# Editing a nanobody against a tail assembly chaperone

The surface covered by this nanobody was largely helical, with a loop at its edge, and mixed charged side chains with exposed hydrophobic ones. It belonged to a tail assembly chaperone from Alphaproteobacteria. All structures and binding outcomes here came from computation, and none was measured.

Target sequence: MTKEQVTQVATDEFDLTELDAADEDVMVVKRNDGTETGWKWTFAGPGHPKTIEQSNRLARERLRREKEQEQAQVNGKKWKAPDETPNEVLERNVRLVVERLLGWSPIKMNGQDHPFSPENAKALLTDRRKGTLLIQSLEFLGDDAAFTQRSENS

Starting nanobody: QVQLQESGGGLVQAGGSLRLSCAASGNGFRLYIMGWYRQAPGKERELVASIKSLGDTKYADSVKGRFTISRDNAKNTVYLQMNSLKPEDTAVYYCAARNVARLGYRRSGGDAADYWGQGTQVTVSS

In silico complex, binder last:
């Protein structure tokens, strides 16, 4: 939709889909120094089924944890979060990203095309030598307050 | 768990400068968005500035151009350089941290962060 079409729609022709949350959001991958690389990752946006499924799973896990905390208090015990190894934390965080990652723009690795696949994404995000990929992806996805302005952040 | 300790507050004359520091203890500093909040007497706590691990910043409109947030991931420290201070900047300043893995689903009350420091007083005299 051109800027002129958006302007005309805003003045005279309201369409209910203007209330829709964005289906996809694009992250531009940054280097360690914060400069942009031109490589683009497409994530499931706030209205996307994958995001809704993730949100529901996280909500169920939170409720289960709250019940465990309540039961420990009733039994006079101190509740403790489950112990996780560093690798288990990494796997959990990588899952958060991969669940919402839909694809990426063309890129090369070692001079060869590196196409998007869930397997390739998991490998890159698990690679501790490329730790900035996971961190910036989590920062992007966790910025849902900015996504609250989702359809309106233009 | 992360513990946050502020320093650098104090009394300063209008037009002056202060630099706040916040030392974070605990693991995984790079996994947190760091921020400074302030609360003046009788007012609600407000975001002053925040900084992501790779350096992206946000500022309240009232402090843009005067305050600069920065972070040193190697030292687990975040800073707030406050220049051209005004009496209305008088407040308790709090360091705050938000885990980036907490994907956009929950905040309690007015809290936008997972961990808070104890606060440091900044008083700007006319």
């Amino acid at each position: 939709m051109t800027k002129e079409q958006v302007t005309q729609v805003a003045t005279d022709e309201f369409d209910l889909t203007e209330l829709d949350a964005a289906d996809e959001d694009v992250m531009v991958v940054k280097r360690n120094d914060g400069t942009e690389t031109g490589w683009k990752w497409t994530f499931a946006g706030p209205g996307h089924p994958k995001t809704i499924e993730q949100s529901n799973r996280l909500a169920r896990e939170r409720l289960r944890r709250e019940k465990e905390q309540e039961q420990a208090q009733v039994n006079g015990k101190k509740w403790k979060a489950p112990d996780e190894t560093p690798n288990e934390v990494l796997e959990r965080n990588v899952r958060l990203v991969v669940e919402r990652l839909l694809g990426w723009s063309p890129i090369k690795m070692n001079g060869q095309d590196h196409p998007f696949s869930p397997e390739n994404a998991k490998a890159l995000l698990t690679d501790r030598r490329k730790g900035t990929l996971l961190i910036q992806s989590l920062e992007f996805l966790g910025d849902d307050a900015a996504f609250t302005q989702r359809s309106e952040n233009s | 768990q992360v513990q946050l300790q502020e320093s650098g507050g104090g009394l300063v004359q209008a037009g002056g400068s202060l630099r706040l520091s916040c030392a974070a203890s605990g693991n995984g500093f790079r996994l947190y968005i760091m921020g400074w909040y302030r609360q003046a007497p009788g007012k609600e706590r407000e975001l002053v500035a925040s900084i992501k691990s790779l350096g992206d910043t946000k500022y309240a409109d009232s402090v843009k151009g005067r305050f600069t947030i920065s972070r040193d991931n190697a030292k687990n420290t975040v800073y707030l350089q406050m220049n051209s201070l005004k009496p209305e900047d008088t407040a308790v300043y709090y360091c705050a941290a938000r885990n980036v893995a907490r994907l956009g689903y929950r905040r309690s009350g007015g809290d936008a962060a997972d961990y808070w420091g104890q606060g440091t007083q900044v008083t700007v005299s006319s």

Numbering runs sequentially along each chain, without an antibody numbering scheme. In the starting model, CDR2 supplied the polar contacts. Binder K52 packed against target E139 and formed a salt bridge with target D143, the backbone of binder S53 hydrogen-bonded to E139, and binder D56 paired with target K30. Binder L54 rested on target N32 and Q136. From CDR3, V100 lay against target L138 and E139, and L103 against target L96 and L141.

Each step edited the working design, meaning the best binder so far, and was compared with it.

## Step 1: K to H at position 52

Histidine at this CDR2 position gave a large predicted loss. Lysine had lain along target E139 and paired with D143, whereas the variant could not be placed on the target with confidence. Histidine is shorter and mostly uncharged at neutral pH, so it probably could not sustain that salt bridge.

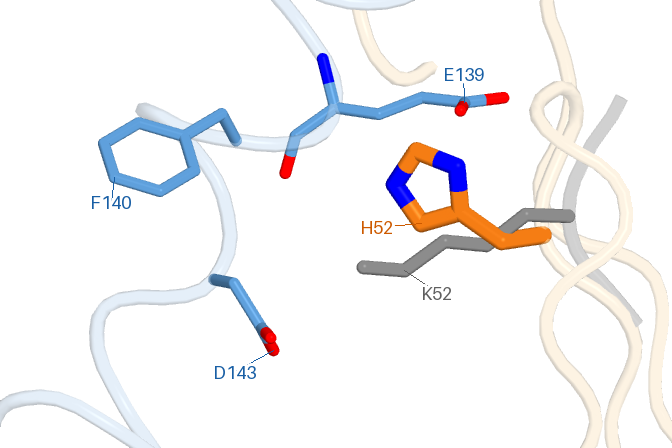
K to H at position 52, overlaid on the earlier pose near target E139, F140 and D143, with the old side chain gray, the new one orange and target residues blue. Here and below, any dashes link polar atoms that lie close in one sampled model; the discussion ignores those that don't recur across predictions.

## Step 2: K to M at position 52

Computed binding also fell steeply with methionine. It still packed against target E139, but the salt bridge to D143 disappeared, the binder shifted, and its L54 left target N32. Methionine resembles lysine in shape but has no charge, which suggested that packing alone was insufficient here. K52 stayed.

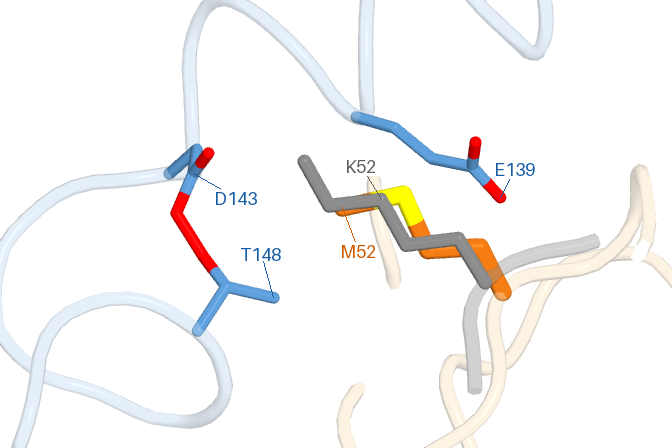
K to M at position 52, with target E139, D143 and T148.

## Step 3: K to Y at position 52, S to T at 53, L to D at 54, R to K at 102

This combination was predicted to be strongly deleterious, and it yielded no reliable pose. The three CDR2 residues had engaged target N32, Q136, E139 and D143, while binder R102 had lacked a steady partner. Removing K52 might have sufficed, although the edits could not be separated.

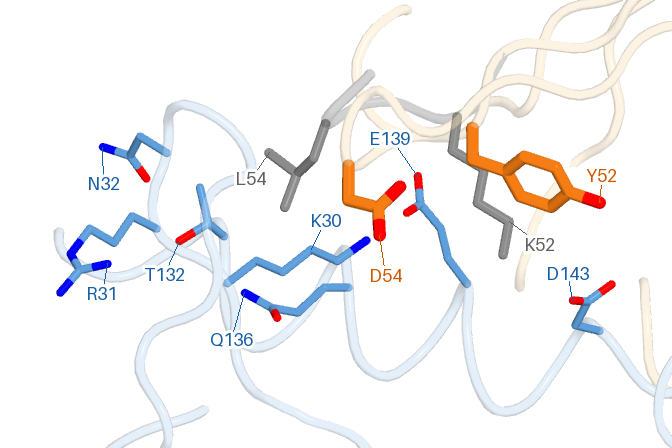
L to D at position 54 and K to Y at 52, overlaid on the earlier pose near target N32, Q136, E139 and D143.

## Step 4: L to H at position 54, R to H at 102, G to S at 104, R to K at 106

A large predicted loss followed these edits, and the binder's placement became uncertain. Only L54 had made substantial contact, with target N32 and Q136. In CDR3, G104 had grazed target G142 and D144, and R106 had grazed target R62. These contacts did not identify a cause.

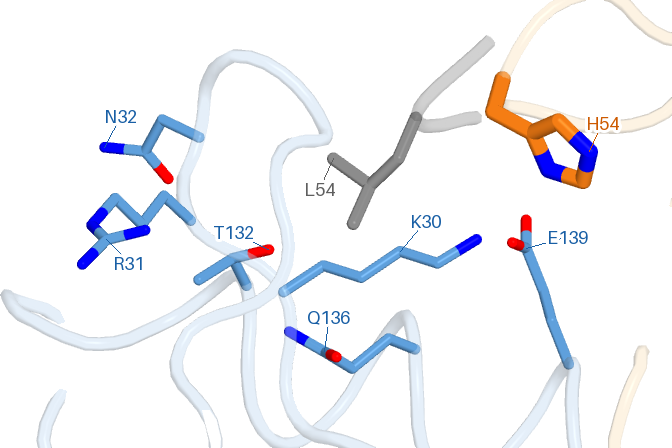
L to H at position 54, with target residues including N32, Q136 and E139.

## Step 5: R to Y at position 30

Tyrosine at this CDR1 position was expected to reduce affinity sharply. The arginine had only brushed target I135, yet the variant had no dependable pose. So faint a contact did not explain so large an effect.

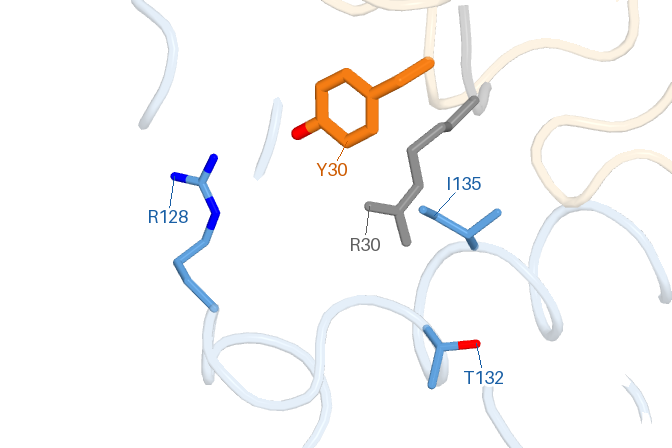
R to Y at position 30, with target R128, T132 and I135.

## Step 6: S to L at position 53, L to F at 54, V to A at 100, A to Y at 101

Computed binding went far down, with no convincing complex. Binder V100 had packed on target L138 and E139, and A101 had sat lightly against target N93, L96 and L138. Shrinking the first may have left a gap, and enlarging the second may have caused crowding, but the CDR2 edits could also have contributed.

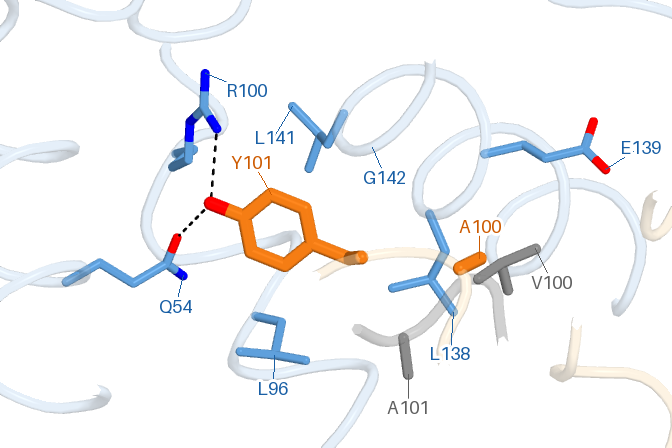
A to Y at position 101 and V to A at 100, with target residues including L96, L138, E139 and L141.

## Step 7: R to T at position 98

Threonine at this CDR3 position was predicted to be deleterious. Arginine had just reached target G142, and threonine made no steady contact. The binder shifted, bringing its L103 onto G142 without recovering the loss. R98 may have helped to shape the loop, since its direct contact was minimal. The starting nanobody remained the working design.

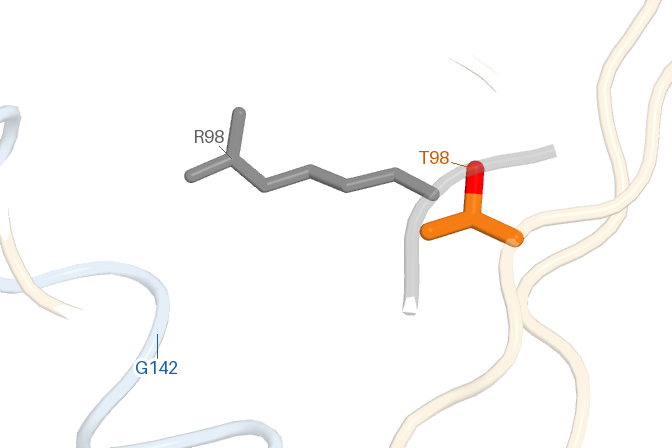
R to T at position 98, with target G142.

## Step 8: Y to L at position 105

Leucine at this CDR3 position brought a large predicted gain. Tyrosine had found no steady partner, whereas leucine packed against target R92, whose long side chain offers a nonpolar stretch below its charged tip. The pose also shifted, placing binder I33, Y37 and L47 against target F147. Both the local fit and this added hydrophobic contact probably helped. The variant became the working design.

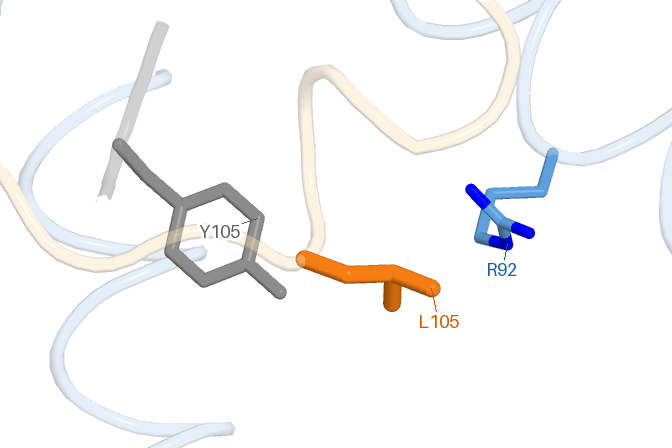
Y to L at position 105 beside target R92, with the old binder overlaid on the new pose.

## Step 9: G to L at position 35, K to A at 52, S to D at 53, L to F at 105

Together these edits were expected to reduce affinity greatly, and no trustworthy pose emerged. Binder G35 had skimmed target F147, and L105 had packed on target R92. Alanine removed the charge that paired with target D143, while aspartate put an acid where serine had hydrogen-bonded to target E139. Either change plausibly suited this acidic patch poorly, though neither was isolated.

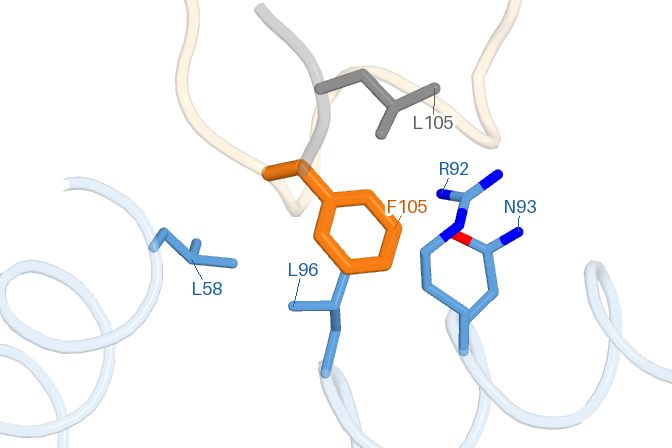
L to F at position 105, overlaid on the earlier pose near target L58, R92, N93 and L96.

## Step 10: T to A at position 57, R to L at 102, R to P at 107, S to P at 108

Computed binding went up with this set. Binder L102 packed on target W79, where arginine had made no steady contact. P107 also met W79, giving up the former arginine's packing on target R62 and salt bridge with E66. P108 only grazed R62, and position 57 in CDR2 stayed out of contact.

As the pose shifted, binder L105 gained target W79 and P82, while the packing on target F147 was lost. Leucine and proline suit a tryptophan's flat face, and the prolines may have stiffened CDR3. No single edit could be credited, and all four entered the working design.

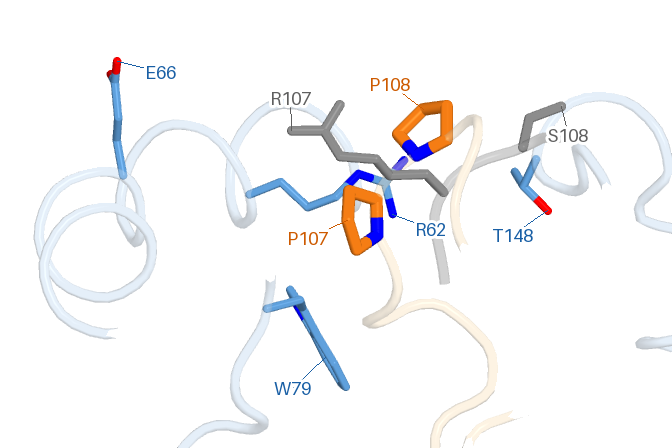
R to P at position 107 and S to P at 108, with target R62, E66, W79 and T148.

## Step 11: L to F at position 54, L to F at 105, P to Q at 107, G to P at 109

The result was a large predicted loss and an unresolved pose. Binder L105 had packed among target W79, P82 and R92, with its backbone hydrogen-bonded to target R65, and P107 had lain on W79. Replacing both may have disrupted that cluster. Binder L54 had rested on target N32 and G109 had been free of steady contact, but their edits could not be excluded as causes.

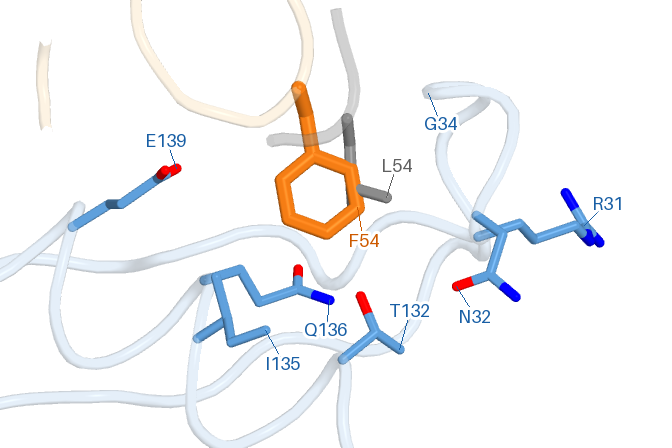
L to F at position 54, with target residues including N32, Q136 and E139.

## Step 12: R to I at position 30

Isoleucine at this CDR1 position was predicted to be neutral. It packed on target I135, which arginine had merely brushed, but the pose moved and binder L102 lost target W79. One hydrophobic contact appeared to offset another, and the edit was not kept.

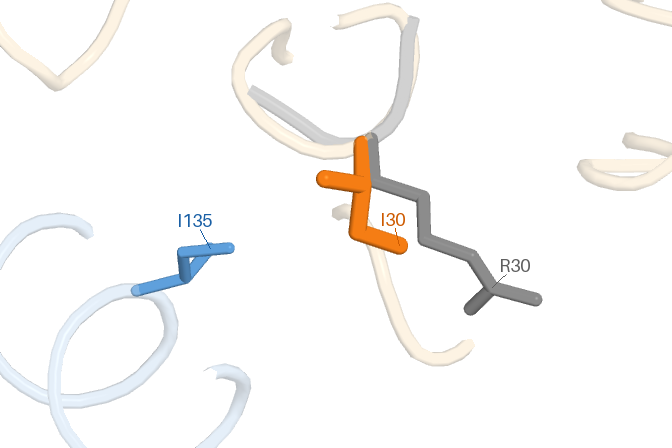
R to I at position 30, with target I135.

## Step 13: S to Y at position 53, L to T at 54, K to D at 58, A to Q at 101

Computed binding was essentially unchanged by this group. In a shifted pose, binder Y53 added packing on target I135 and kept the backbone hydrogen bond to E139, though serine's side-chain bond was gone. Q101 likewise retained its backbone bonds to target R92 and N93 while reaching V89. Against this, T54 lost the packing on target N32, and D58 lost lysine's salt bridge with target D143. Gains and losses seemed to cancel, and the working design stood.

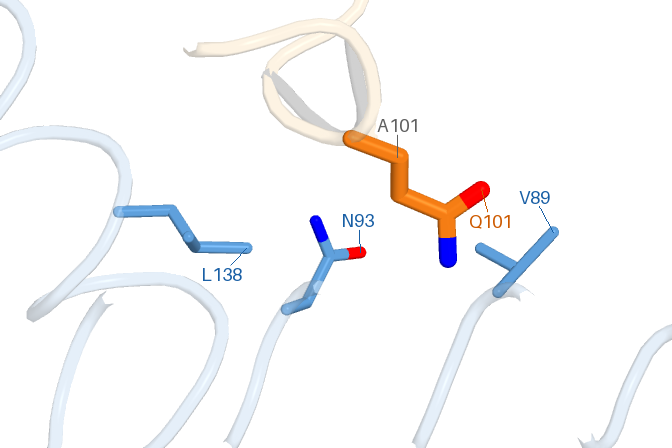
A to Q at position 101, with target V89, N93 and L138.

## Step 14: R to K at position 30, L to N at 102, L to R at 105, G to D at 109

These edits were predicted to be highly deleterious. The pose shifted, and binder positions 102, 105 and 107 all lost target W79. Binder R105 still packed on target R92 and gained a salt bridge with E84, but its charge sat close to both R65 and R92. Repulsion and lost hydrophobic packing probably outweighed the new pair. Binder K30 touched the target only lightly, and D109 had no steady partner.

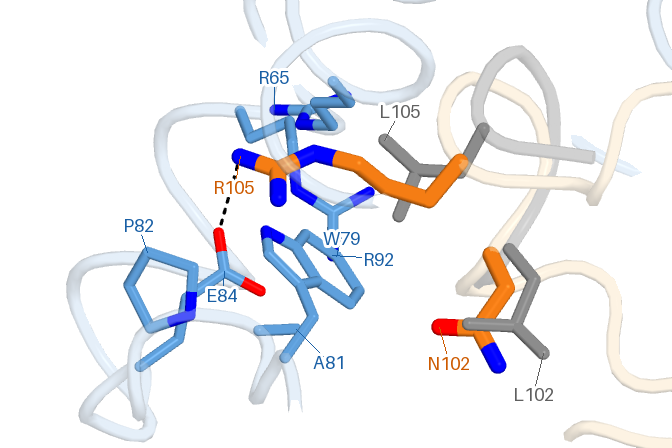
L to R at position 105 and L to N at 102, with target residues including R65, W79, E84 and R92.

## Step 15: G to Y at position 104

Tyrosine at this CDR3 position produced a predicted loss. Glycine had barely reached target L58 and R62, whereas tyrosine packed on target L96, L138 and L141 and hydrogen-bonded to the backbone of L138 and G142. However, the pose moved and binder L103 lost L141. The ring apparently competed for a patch that its neighbor already covered, so the new contacts brought no net benefit.

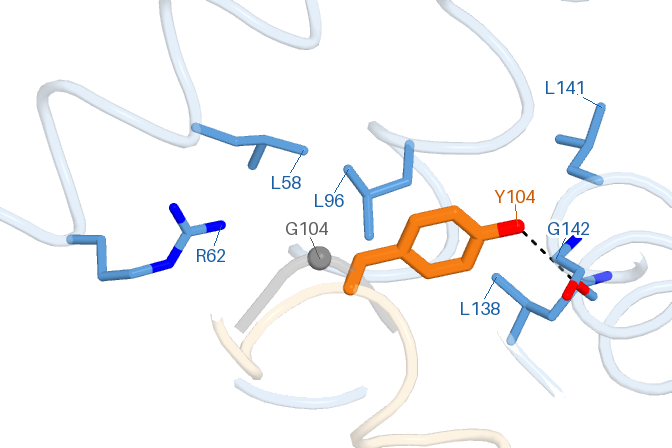
G to Y at position 104, with target residues including L96, L138, L141 and G142.

## Step 16: L to Y at position 54, V to Y at 100, P to Y at 108, G to Q at 109

Computed binding dropped heavily, leaving no credible pose. Binder L54 had packed on target N32 and V100 on target L138 and E139, while positions 108 and 109 had contributed little direct contact. Every edit added bulk, and crowding at position 100 was one possible cause.

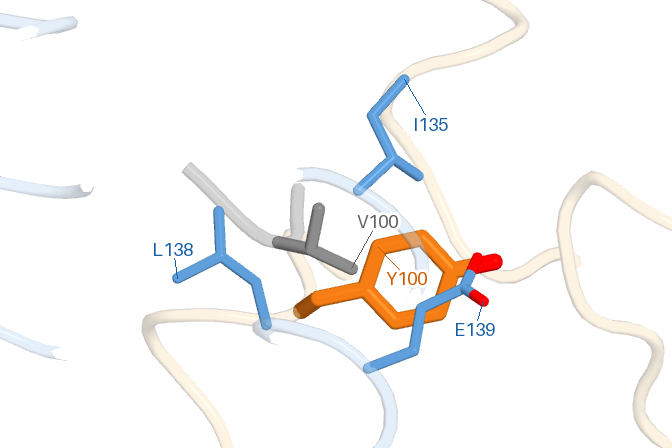
V to Y at position 100, overlaid on the earlier pose near target I135, L138 and E139.

## The best design

The working design from step 10 was the best overall, with a confidently modelled interface and a large predicted gain over the start. It carried Y to L at position 105, T to A at 57, R to L at 102, R to P at 107 and S to P at 108.

Final nanobody: QVQLQESGGGLVQAGGSLRLSCAASGNGFRLYIMGWYRQAPGKERELVASIKSLGDAKYADSVKGRFTISRDNAKNTVYLQMNSLKPEDTAVYYCAARNVALLGLRPPGGDAADYWGQGTQVTVSS

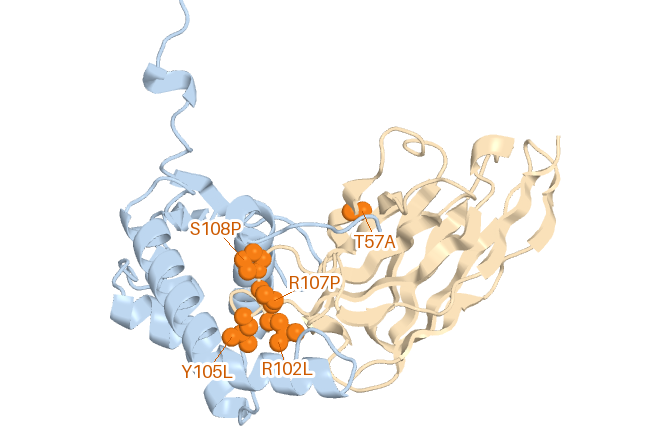
The final complex, with the target pale blue, the binder pale orange and side chains that differ from the start as orange spheres.

## What the predictions favored for this target

At target E139 and D143, the predictions favored a long, positively charged side chain at binder position 52, where neither histidine nor methionine could replace lysine. Binder K58 also paired with D143, and D56 with target K30. Positions 53 and 101 supplied backbone hydrogen bonds that survived larger side chains in one combination.

On the hydrophobic patch of target L96, L138 and L141, the best model used aliphatic residues, binder V100 and L103, with glycine at 104. Leucine at 105 gave the only isolated predicted gain, and it ultimately lay among target W79, P82 and R92. Nonpolar L102 and P107 joined it on W79, although their support came from a combined edit.

The predictions argued against removing the charge at binder position 52, replacing R98 with threonine, or placing tyrosine at 30, 104 or 105. Less directly, they discouraged a positive charge at 105, close to target R65 and R92. Overall, they favored compact hydrophobic side chains in CDR3 that added packing while leaving the CDR2 salt bridges in place.